An antibody Fv against a Lactiplantibacillus cupin, swap by swap

Our target is a cupin type-2 domain-containing protein from Lactiplantibacillus: MAVTKIDLKTTMNYQEHAITSKSFARKLGIELPFAMYAMAAGESISAEQSTLTRLFEVVDGTLTVRLATETDQEVHAGEMLVVPAHTVHTLVAEQPCQFIQLETK

Our starting binder is this antibody Fv: VH: QVQLVQSGAEVKKPGSSVKVSCKASGYTSDIYRMSWVRQAPGQGLEYLGIINSVLDTANYNEKFKGRVTITADKSTSTAYMELSSLRSEDTAVYYCARQNFSRGNGGKNEEVWGQGTMVTVSS VL: DVVMTQSPLSLPVTLGQPASISCRSSQSVYLSKGINLLYWFQQRPGQSPRRLIYEASNRDSGVPDRFSGSGSGTDFTLKISRVEAEDVGVYYCMQTLKEPYTFGQGTKLEIK

Predicted complex (target, then binder):
Amino acid sequence: MAVTKIDLKTTMNYQEHAITSKSFARKLGIELPFAMYAMAAGESISAEQSTLTRLFEVVDGTLTVRLATETDQEVHAGEMLVVPAHTVHTLVAEQPCQFIQLETK
Amino acid sequence: QVQLVQSGAEVKKPGSSVKVSCKASGYTSDIYRMSWVRQAPGQGLEYLGIINSVLDTANYNEKFKGRVTITADKSTSTAYMELSSLRSEDTAVYYCARQNFSRGNGGKNEEVWGQGTMVTVSS
Amino acid sequence: DVVMTQSPLSLPVTLGQPASISCRSSQSVYLSKGINLLYWFQQRPGQSPRRLIYEASNRDSGVPDRFSGSGSGTDFTLKISRVEAEDVGVYYCMQTLKEPYTFGQGTKLEIK
């Protein structure tokens, strides 16, 4: 596998009223999920959870993460949120945001 | 608009397997989350599982433990559900659905259901 | 599993009259900030299910405003303010807070 640099600032483009995504895992020979998302203002991804720990790193804007048993988490650009396995969460973009999603054990 | 077109009806013998396809058509190649739901004749809806086609990860209803496999082929915009060790109780219509469980924007995030695939298991 | 219990299971209604369908979950389906992970579907005879209401109270695009959802926690209601002939079918609630996602038994709406 080649050493690869990903330019996070230019990888994703927003689409109006949409969520766009790119998966990097298979392309880079990475076993576990690795993807990037761009969410337009007002978009959400509801009722997600994983059997693995999820890491959200915000690249642009702010990602709101709603949790059943905790206060909502606002994740700003340059911040990361760790969501344990089997934790239901809803991702909300009140304003446009881009983030990386990784999963690990 | 995204449309989901499922493979045709199947008649199977007990103990065999069936693989139902669900092709997304229209203008998307990105299958975001694809659910599989079944409905036995005259009965209600029963959830089988869901795949996140971006992450290529699937979660299953444990009731079907070991018998259901859900996969996706992003290059063809097609999701698959395979049910093995078929029994007469598995006779049902099998639906795929693109579900994001969020608002419908009349576009790329809108919830869409396939037409259903009748699977009949008879000896 | 979260058990979703609908009432009534059969609902004959006079055309033009209101209809009300109850859905009760065995566990709370409340997430946060007024958001309940509860959904309503309509299945007309011979058709695939169609989502009507998401997150308990929000109508999907193209759903007539005679449909409304309400409730929180464990108790939810779908109302049709004036039943029309095309409303005949089976209505299901579903929760997505806990896996596996589970449906109610369905409520068959018929015109008297």
């Amino acid at each position: 596998m080649a050493v690869t640099k990903i330019d996070l600032k230019t990888t994703m483009n927003y689409q109006e009223h949409a969520i766009t995504s790119k998966s990097f895992a298979r392309k880079l020979g990475i076993e576990l999920p690795f993807a990037m998302y761009a969410m337009a203002a007002g978009e959400s991804i509801s009722a997600e959870q994983s059997t693995l720990t999820r890491l959200f790193e915000v690249v642009d804007g702010t990602l709101t993460v709603r949790l059943a048993t905790e206060t909502d988490q606002e994740v700003h650009a340059g911040e990361m949120l760790v969501v344990p396995a089997h934790t239901v969460h809803t991702l909300v973009a009140e304003q446009p945001c881009q983030f990386i999603q990784l999963e690990t054990k | 608009q995204v449309q989901l077109v499922q493979s045709g009806a199947e008649v199977k013998k007990p103990g065999s397997s069936v693989k139902v396809s669900c092709k997304a058509s229209g203008y998307t190649s990105d299958i975001y989350r694809m659910s599989w739901v079944r409905q036995a004749p005259g009965q209600g809806l029963e959830y089988l599982g869901i795949i996140n086609s971006v992450l290529d990860t699937a979660n299953y209803n444990e009731k079907f433990k070991g018998r259901v496999t859900i996969t996706a082929d992003k290059s063809t915009s097609t999701a698959y559900m395979e049910l093995s060790s078929l029994r007469s109780e598995d006779t049902a219509v099998y639906y795929c659905a693109r579900q994001n469980f969020s608002r419908g924007n009349g576009g790329k995030n809108e919830e869409v259901w396939g037409q259903g695939t009748m699977v009949t298991v008879s000896s | 599993d979260v058990v979703m219990t609908q009432s009534p299971l059969s609902l004959p209604v006079t055309l033009g009259q209101p209809a009300s369908i109850s859905c009760r979950s065995s566990q709370s389906v409340y997430l946060s900030k007024g958001i309940n992970l509860l959904y309503w579907f309509q299945q007309r005879p011979g058709q695939s299910p169609r989502r009507l209401i998401y997150e308990a109270s929000n109508r999907d695009s193209g759903v007539p405003d005679r449909f409304s959802g309400s409730g929180s926690g464990t108790d939810f209601t779908l109302k049709i303010s004036r039943v029309e002939a095309e409303d005949v079918g089976v209505y299901y609630c579903m929760q997505t807070l806990k896996e596996p996602y589970t449906f109610g038994q369905g409520t068959k709406l018929e015109i008297k």

Every structure and every effect on binding here is computed, not measured. Binder residues carry HC or LC for the heavy or light chain, and residues without a prefix belong to the target. Numbering runs sequentially along each chain rather than following an antibody scheme.

Let's begin with the site. Its center is the target segment from G42 to Q49, a strand running into a loop. CDR-H3 lies along it, and HC R33 forms a salt bridge with E48. On one flank, CDR-H1 and CDR-H2 meet I19, S21, P33 and Y37. On the other, CDR-L1 meets L67, A68 and D72. We compare each design with the best so far, which we call the reference.

We start with LC L31->F, in CDR-L1. Placed in the starting Fv, this swap is predicted to be highly favorable to binding. The leucine rests against L67 and A68, while the phenylalanine keeps both and also reaches R66, V88 and H89. The broad ring probably fills this patch between target loops more completely. Next door, LC Y30 gains a hydrogen bond to E70, although a few contacts go, including the bond from LC E55 to S46. This design becomes the reference.

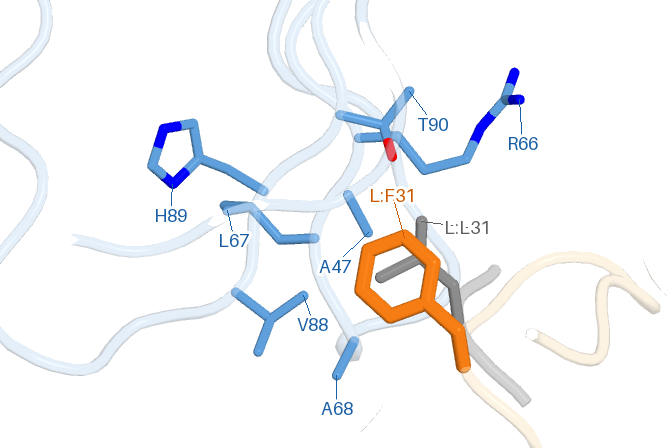
LC L31->F among R66, L67, A68, V88 and H89, with the old side chain gray, the new one orange and target residues blue. Dashes in these pictures mark polar contacts in a single prediction; the text goes by what most predictions agree on, which may be fewer bonds.

Engineered into the reference, HC N105->S preserves predicted binding. The asparagine, in CDR-H3, hydrogen-bonds to E43, and so does the serine. One small polar group apparently stands in for another, and we keep the reference as it is.

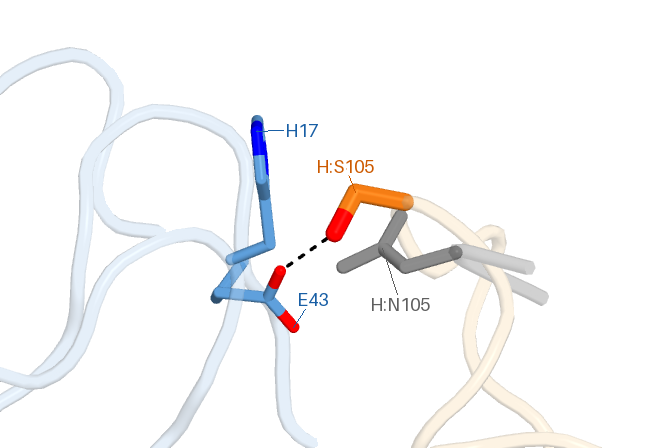
HC N105->S beside target H17 and E43.

For HC D30->N, in CDR-H1, the computed effect on binding is neutral. The aspartate hydrogen-bonds to S21, whereas the asparagine only grazes it. That suggests neither the charge nor this bond contributes much, and the swap is not carried forward.

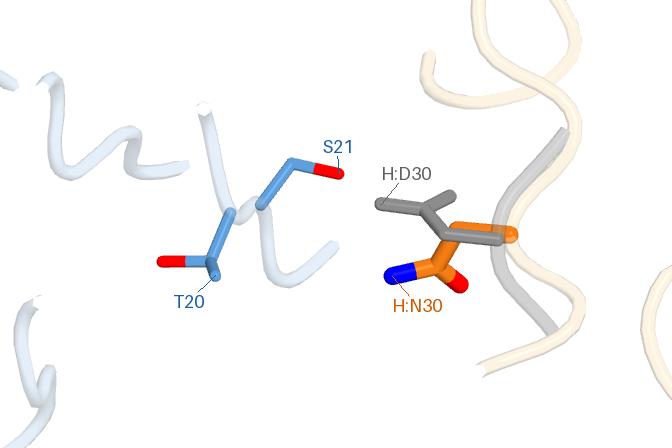
HC D30->N beside target T20 and S21.

Swap in LC S32->R and we end up with a much weaker predicted binder. The serine sits against R66 and hydrogen-bonds to the backbone of L67. Arginine keeps that bond, adds another to the T69 backbone and forms a salt bridge with D72. But it also brings positive charge close to R66, and LC F31 loses touch with H89. Crowding and repulsion plausibly outweigh the new bonds, so the serine stays.

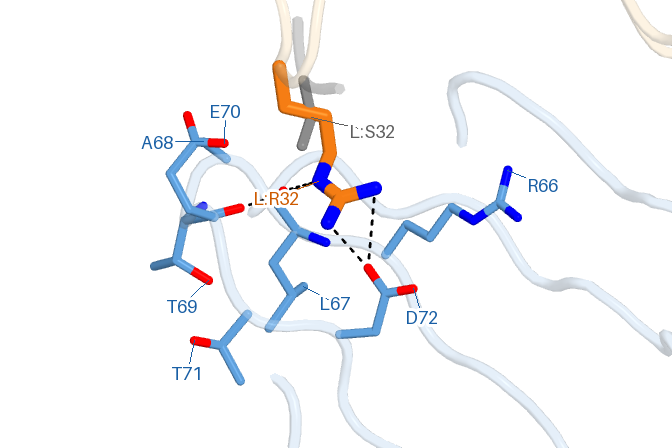
LC S32->R against the target stretch from R66 to D72.

It seems from the prediction that HC R103->L/LC F31->I, placed in the reference, is very unfavorable to binding. Beforehand, HC R103 bonds to the G42 backbone and LC F31 covers the patch around L67 and V88. Afterward, the complex cannot be modelled reliably, so we have no new contacts to read. Losing the ring is a reasonable suspect, but the two swaps come together and we cannot divide the blame. Neither is kept.

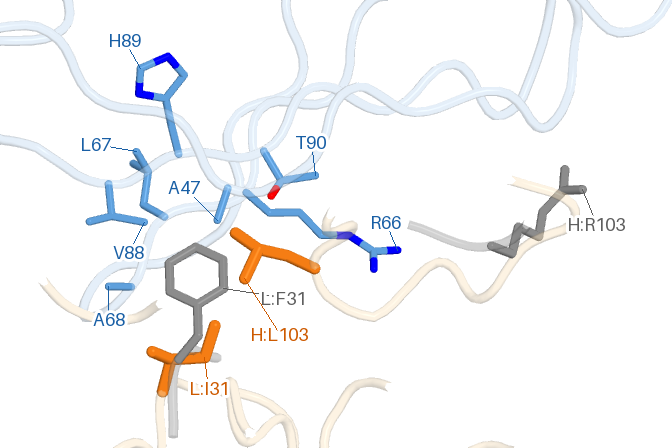
HC R103->L/LC F31->I, with target residues including R66, L67, V88 and H89.

Built into CDR-H3 of the reference, HC S102->L/HC R103->T leaves modelled binding about where it was. The leucine gives up the serine's hydrogen bond to S44 and only brushes I19, S44 and I45. The threonine bonds to S44 in place of the arginine's bond to G42. Gains and losses may simply cancel, and the reference stands.

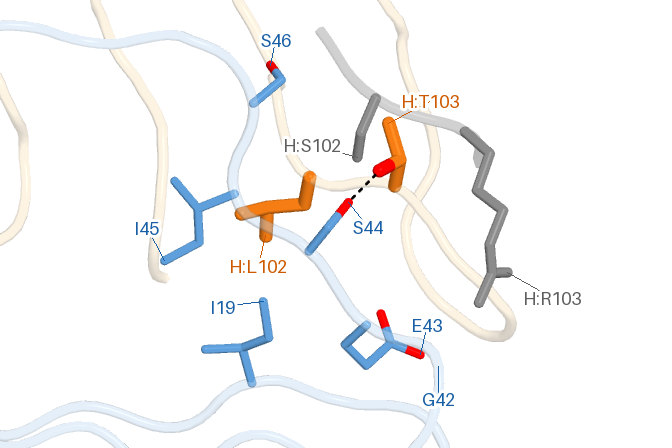
HC S102->L/HC R103->T near target I19 and G42 through S46.

Next is LC S32->F, and its expected effect on binding is strongly unfavorable. Where the serine tucks against R66 and bonds to the L67 backbone, the phenylalanine yields no trustworthy structure to inspect. We can only infer that a bulky ring fits poorly so close to the target's backbone. We keep the serine.

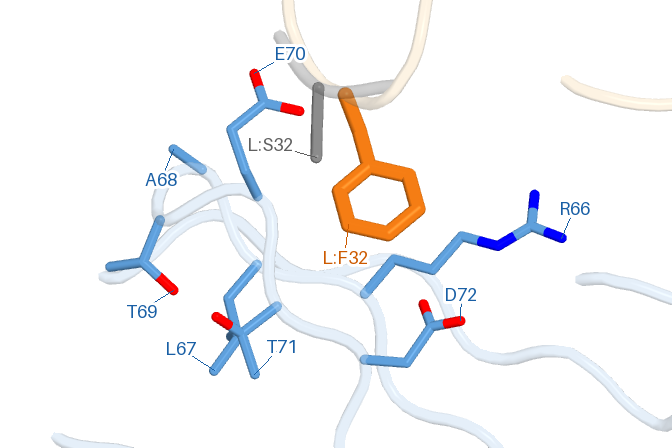
LC S32->F with the target stretch from R66 to D72.

Swap in HC N105->R and the Fv is predicted to bind much like the reference. The hydrogen bond to E43 gives way to packing against G42, with no salt bridge to the glutamate despite the opposite charge. Since asparagine, serine and arginine all fare alike, this looks like a tolerant position. We stay with asparagine.

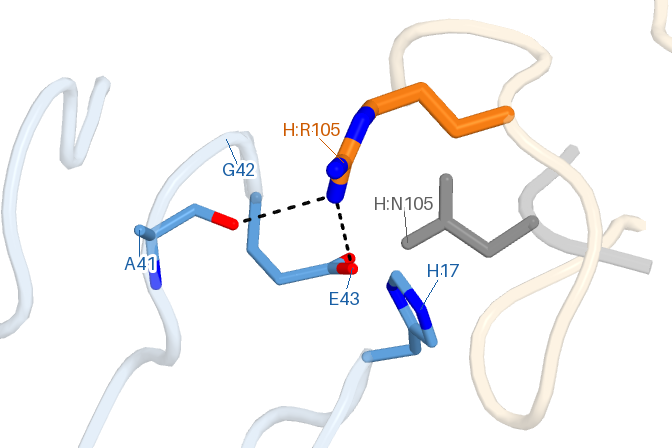
HC N105->R near target H17, A41, G42 and E43.

Placed in the reference, HC L55->T/HC F101->Y appears favorable to modelled binding. In CDR-H2, the threonine keeps the leucine's contact with P33 but drops Q101. In CDR-H3, the phenylalanine hardly reaches S46, while the tyrosine lies against I45 and hydrogen-bonds to E48. Its added hydroxyl is an attractive explanation, though the pair does not isolate it. The whole pose also shifts, bringing HC I31 onto T20 and HC N52 into a bond with E48, while bonds to S21, S23 and S44 are lost. Both swaps enter the reference.

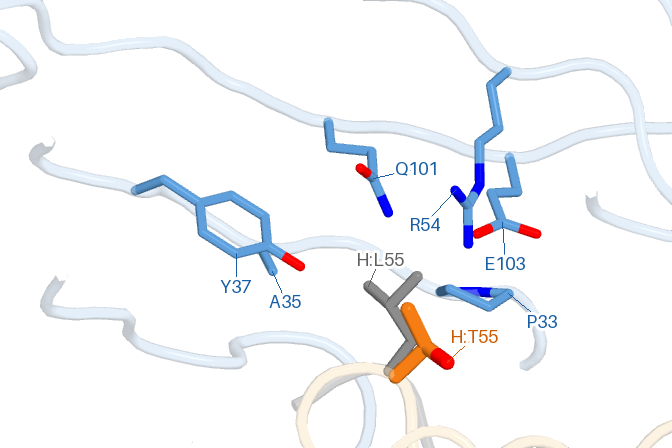
HC L55->T near target P33, A35, Y37, R54, Q101 and E103.

Engineered into this new reference, HC N52->F tightens predicted binding. The asparagine, in CDR-H2, hydrogen-bonds to E48, and the phenylalanine lies against that same glutamate instead. HC N59 also gains a bond to the Q49 backbone, and HC I31 reaches S21. Since E48 already has polar partners in HC R33 and HC Y101, covering it with a ring may be worth more than another hydrogen bond. We carry this swap forward.

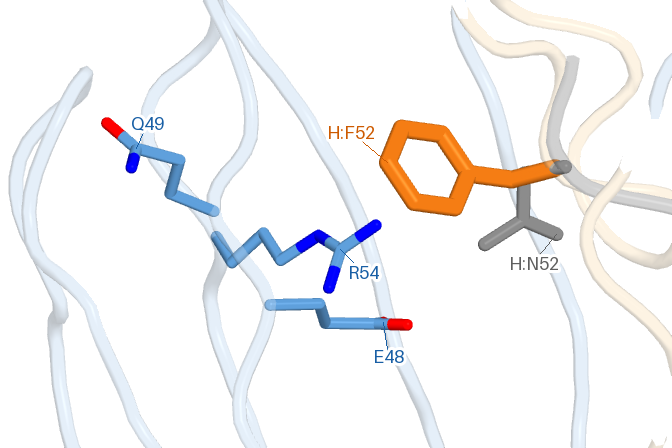
HC N52->F beside target E48, Q49 and R54.

For HC R103->S/LC L37->V, the computed effect on binding is unfavorable. The arginine only skims G42, E43 and S44, and the serine just grazes E43. In CDR-L1, the leucine rests on A47, which the shorter valine scarcely reaches. That lost nonpolar contact is the likelier cost, though neither swap is tested alone. We keep neither.

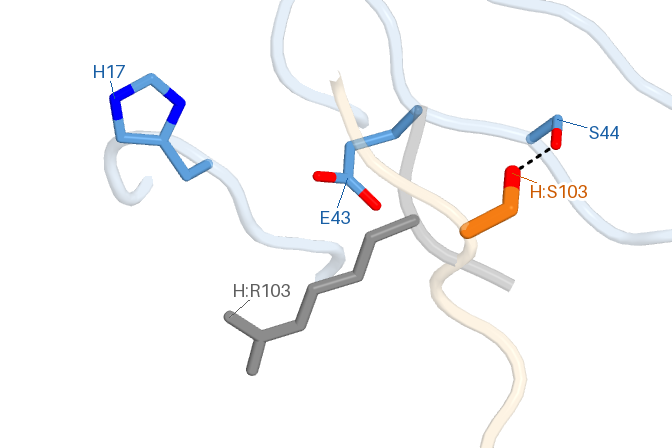
HC R103->S near target H17, E43 and S44.

Swap in LC K33->A and the Fv comes out a weaker binder in the prediction. The lysine, in CDR-L1, lies along R66 and makes hydrogen bonds with E70. Alanine still touches R66, but those bonds disappear, and LC Y30 no longer packs against E70. The long side chain may help seat this loop against the target, so the lysine stays.

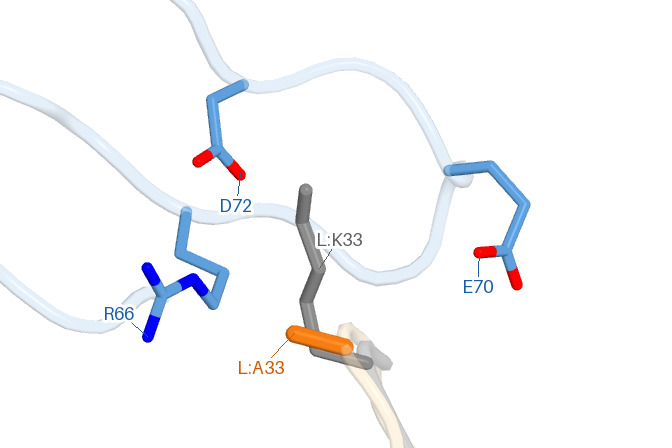
LC K33->A beside target R66, E70 and D72.

It seems that HC R103->N, placed in the reference, is inconsequential for predicted binding. The arginine's glancing contacts with G42, E43 and S44 give way to a hydrogen bond from the asparagine's backbone to E43. Neither side chain appears to do much here, and the reference is unchanged.

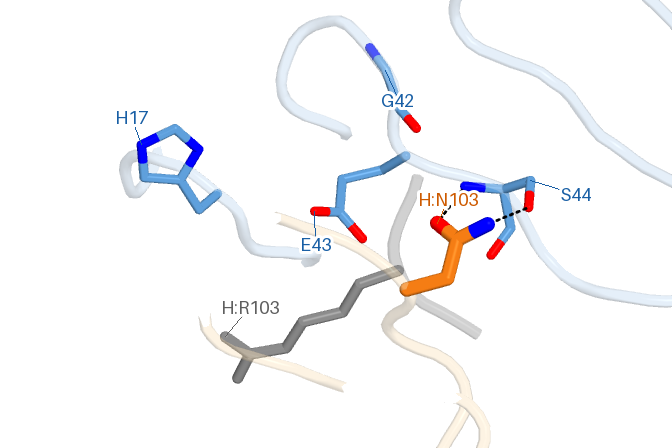
HC R103->N near target H17, G42, E43 and S44.

Built into the reference, HC R33->D/HC Y101->F greatly loosens modelled binding. The arginine, in CDR-H1, bonds to S46 and A47 and forms the salt bridge with E48. Aspartate loses all of that and sets a negative charge beside the glutamate. Meanwhile, the phenylalanine gives up the tyrosine's bond to E48 and its packing against I45. The charge reversal is probably costly, but both swaps take a partner from E48 and we cannot separate them. Both are dropped.

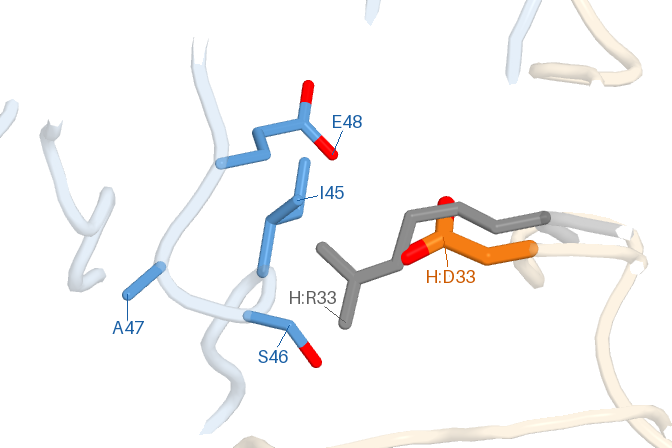
HC R33->D beside target I45, S46, A47 and E48.

Now take LC F31->W/LC K33->D, whose expected effect on binding is very unfavorable. Tryptophan keeps the phenylalanine's contacts, reaches T90 and bonds to the V88 backbone. Aspartate trades the lysine's bonds with E70 for a salt bridge to R66. Much of that sounds helpful, so the contacts do not readily explain so large a drop. One clue is that LC Y30 also lets go of E70, perhaps because the larger ring or the new charge displaces the loop. The reference stands.

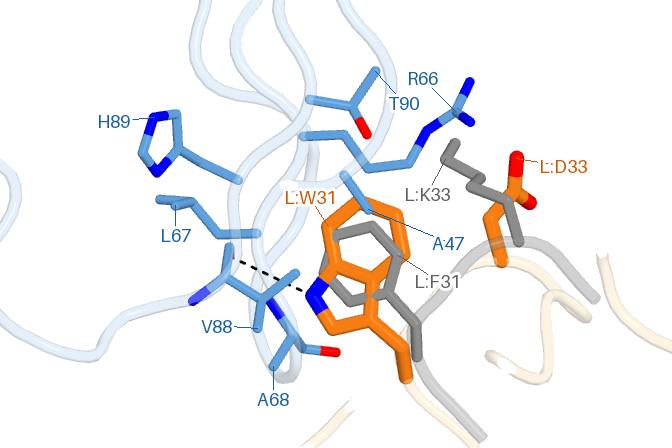
LC F31->W/LC K33->D among target A47, R66, L67, A68, V88, H89 and T90.

Swap in HC F52->R and we get a weaker predicted binder. Like the ring, arginine lies against E48, and it adds a salt bridge there and a bond to the Q49 backbone. However, it also comes close to the positive R54, while HC R33 loses a bond to S46 and HC N59 loses its bond to Q49. Repulsion and disturbed neighbors may cost more than the salt bridge returns. We keep the phenylalanine.

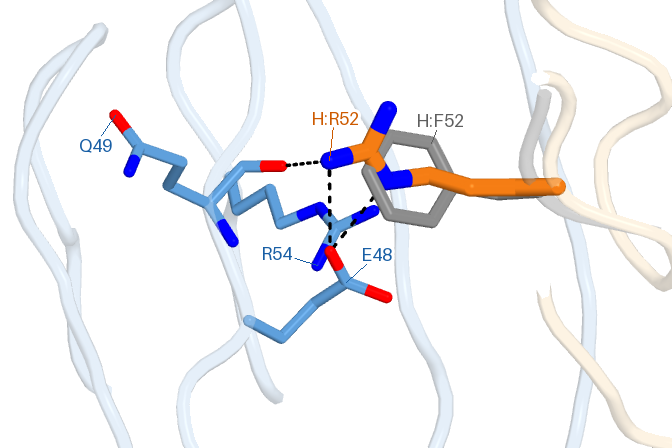
HC F52->R beside target E48, Q49 and R54.

Placed in the reference, LC S32->Y appears unfavorable to computed binding. The tyrosine still touches R66, reaches E70 and hydrogen-bonds to D72, but the serine's bond to the L67 backbone is gone. Both LC F31 and LC K33 lose contact with R66, which suggests that the ring makes room for itself at their expense. The serine stays.

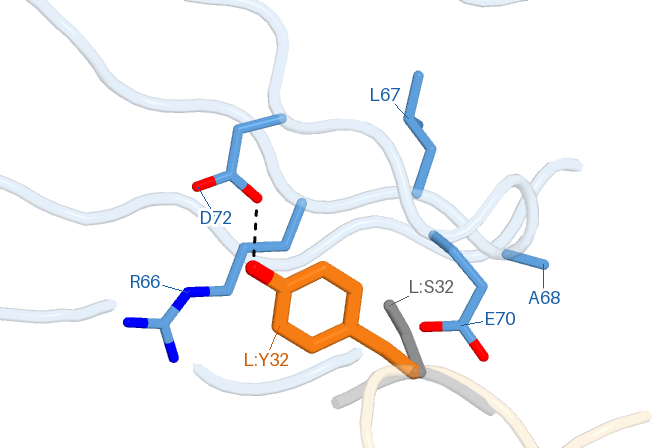
LC S32->Y near target R66, L67, A68, E70 and D72.

That leaves our best design, LC L31->F/HC N52->F/HC L55->T/HC F101->Y. Its interface is modelled with confidence, and it is predicted to bind far better than the starting Fv.

Here is its sequence: VH: QVQLVQSGAEVKKPGSSVKVSCKASGYTSDIYRMSWVRQAPGQGLEYLGIIFSVTDTANYNEKFKGRVTITADKSTSTAYMELSSLRSEDTAVYYCARQNYSRGNGGKNEEVWGQGTMVTVSS VL: DVVMTQSPLSLPVTLGQPASISCRSSQSVYFSKGINLLYWFQQRPGQSPRRLIYEASNRDSGVPDRFSGSGSGTDFTLKISRVEAEDVGVYYCMQTLKEPYTFGQGTKLEIK

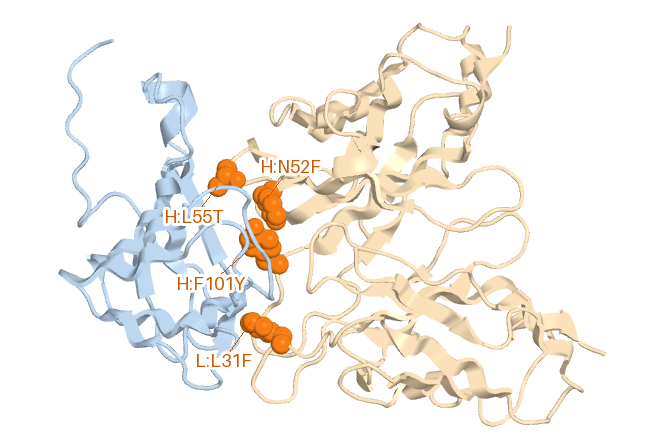
The whole final complex, with the target pale blue, the binder pale orange and the side chains that differ from the start as orange spheres.

So what does this target want from a binder? The predictions favor a close fit in two places. Around E48, they favor the positive HC R33 together with the hydrogen-bonding HC Y101, and an aromatic ring at HC 52 over either asparagine or arginine. Bear in mind that the tyrosine's gain comes jointly with HC T55, beside P33. On the patch formed by R66, L67, A68, V88 and H89, they favor phenylalanine at LC 31, followed by a small serine at LC 32 and a lysine at LC 33 that holds E70. Keeping LC L37 against A47 probably helps too.

By contrast, HC 30, HC 103 and HC 105 accept other polar side chains with little predicted change. The predictions steer us away from bulk at LC 32, from trimming LC K33, and from the combinations that replace LC F31 or strip E48 of its partners. They also counsel against a new salt bridge that brings positive charge up against R54 or R66.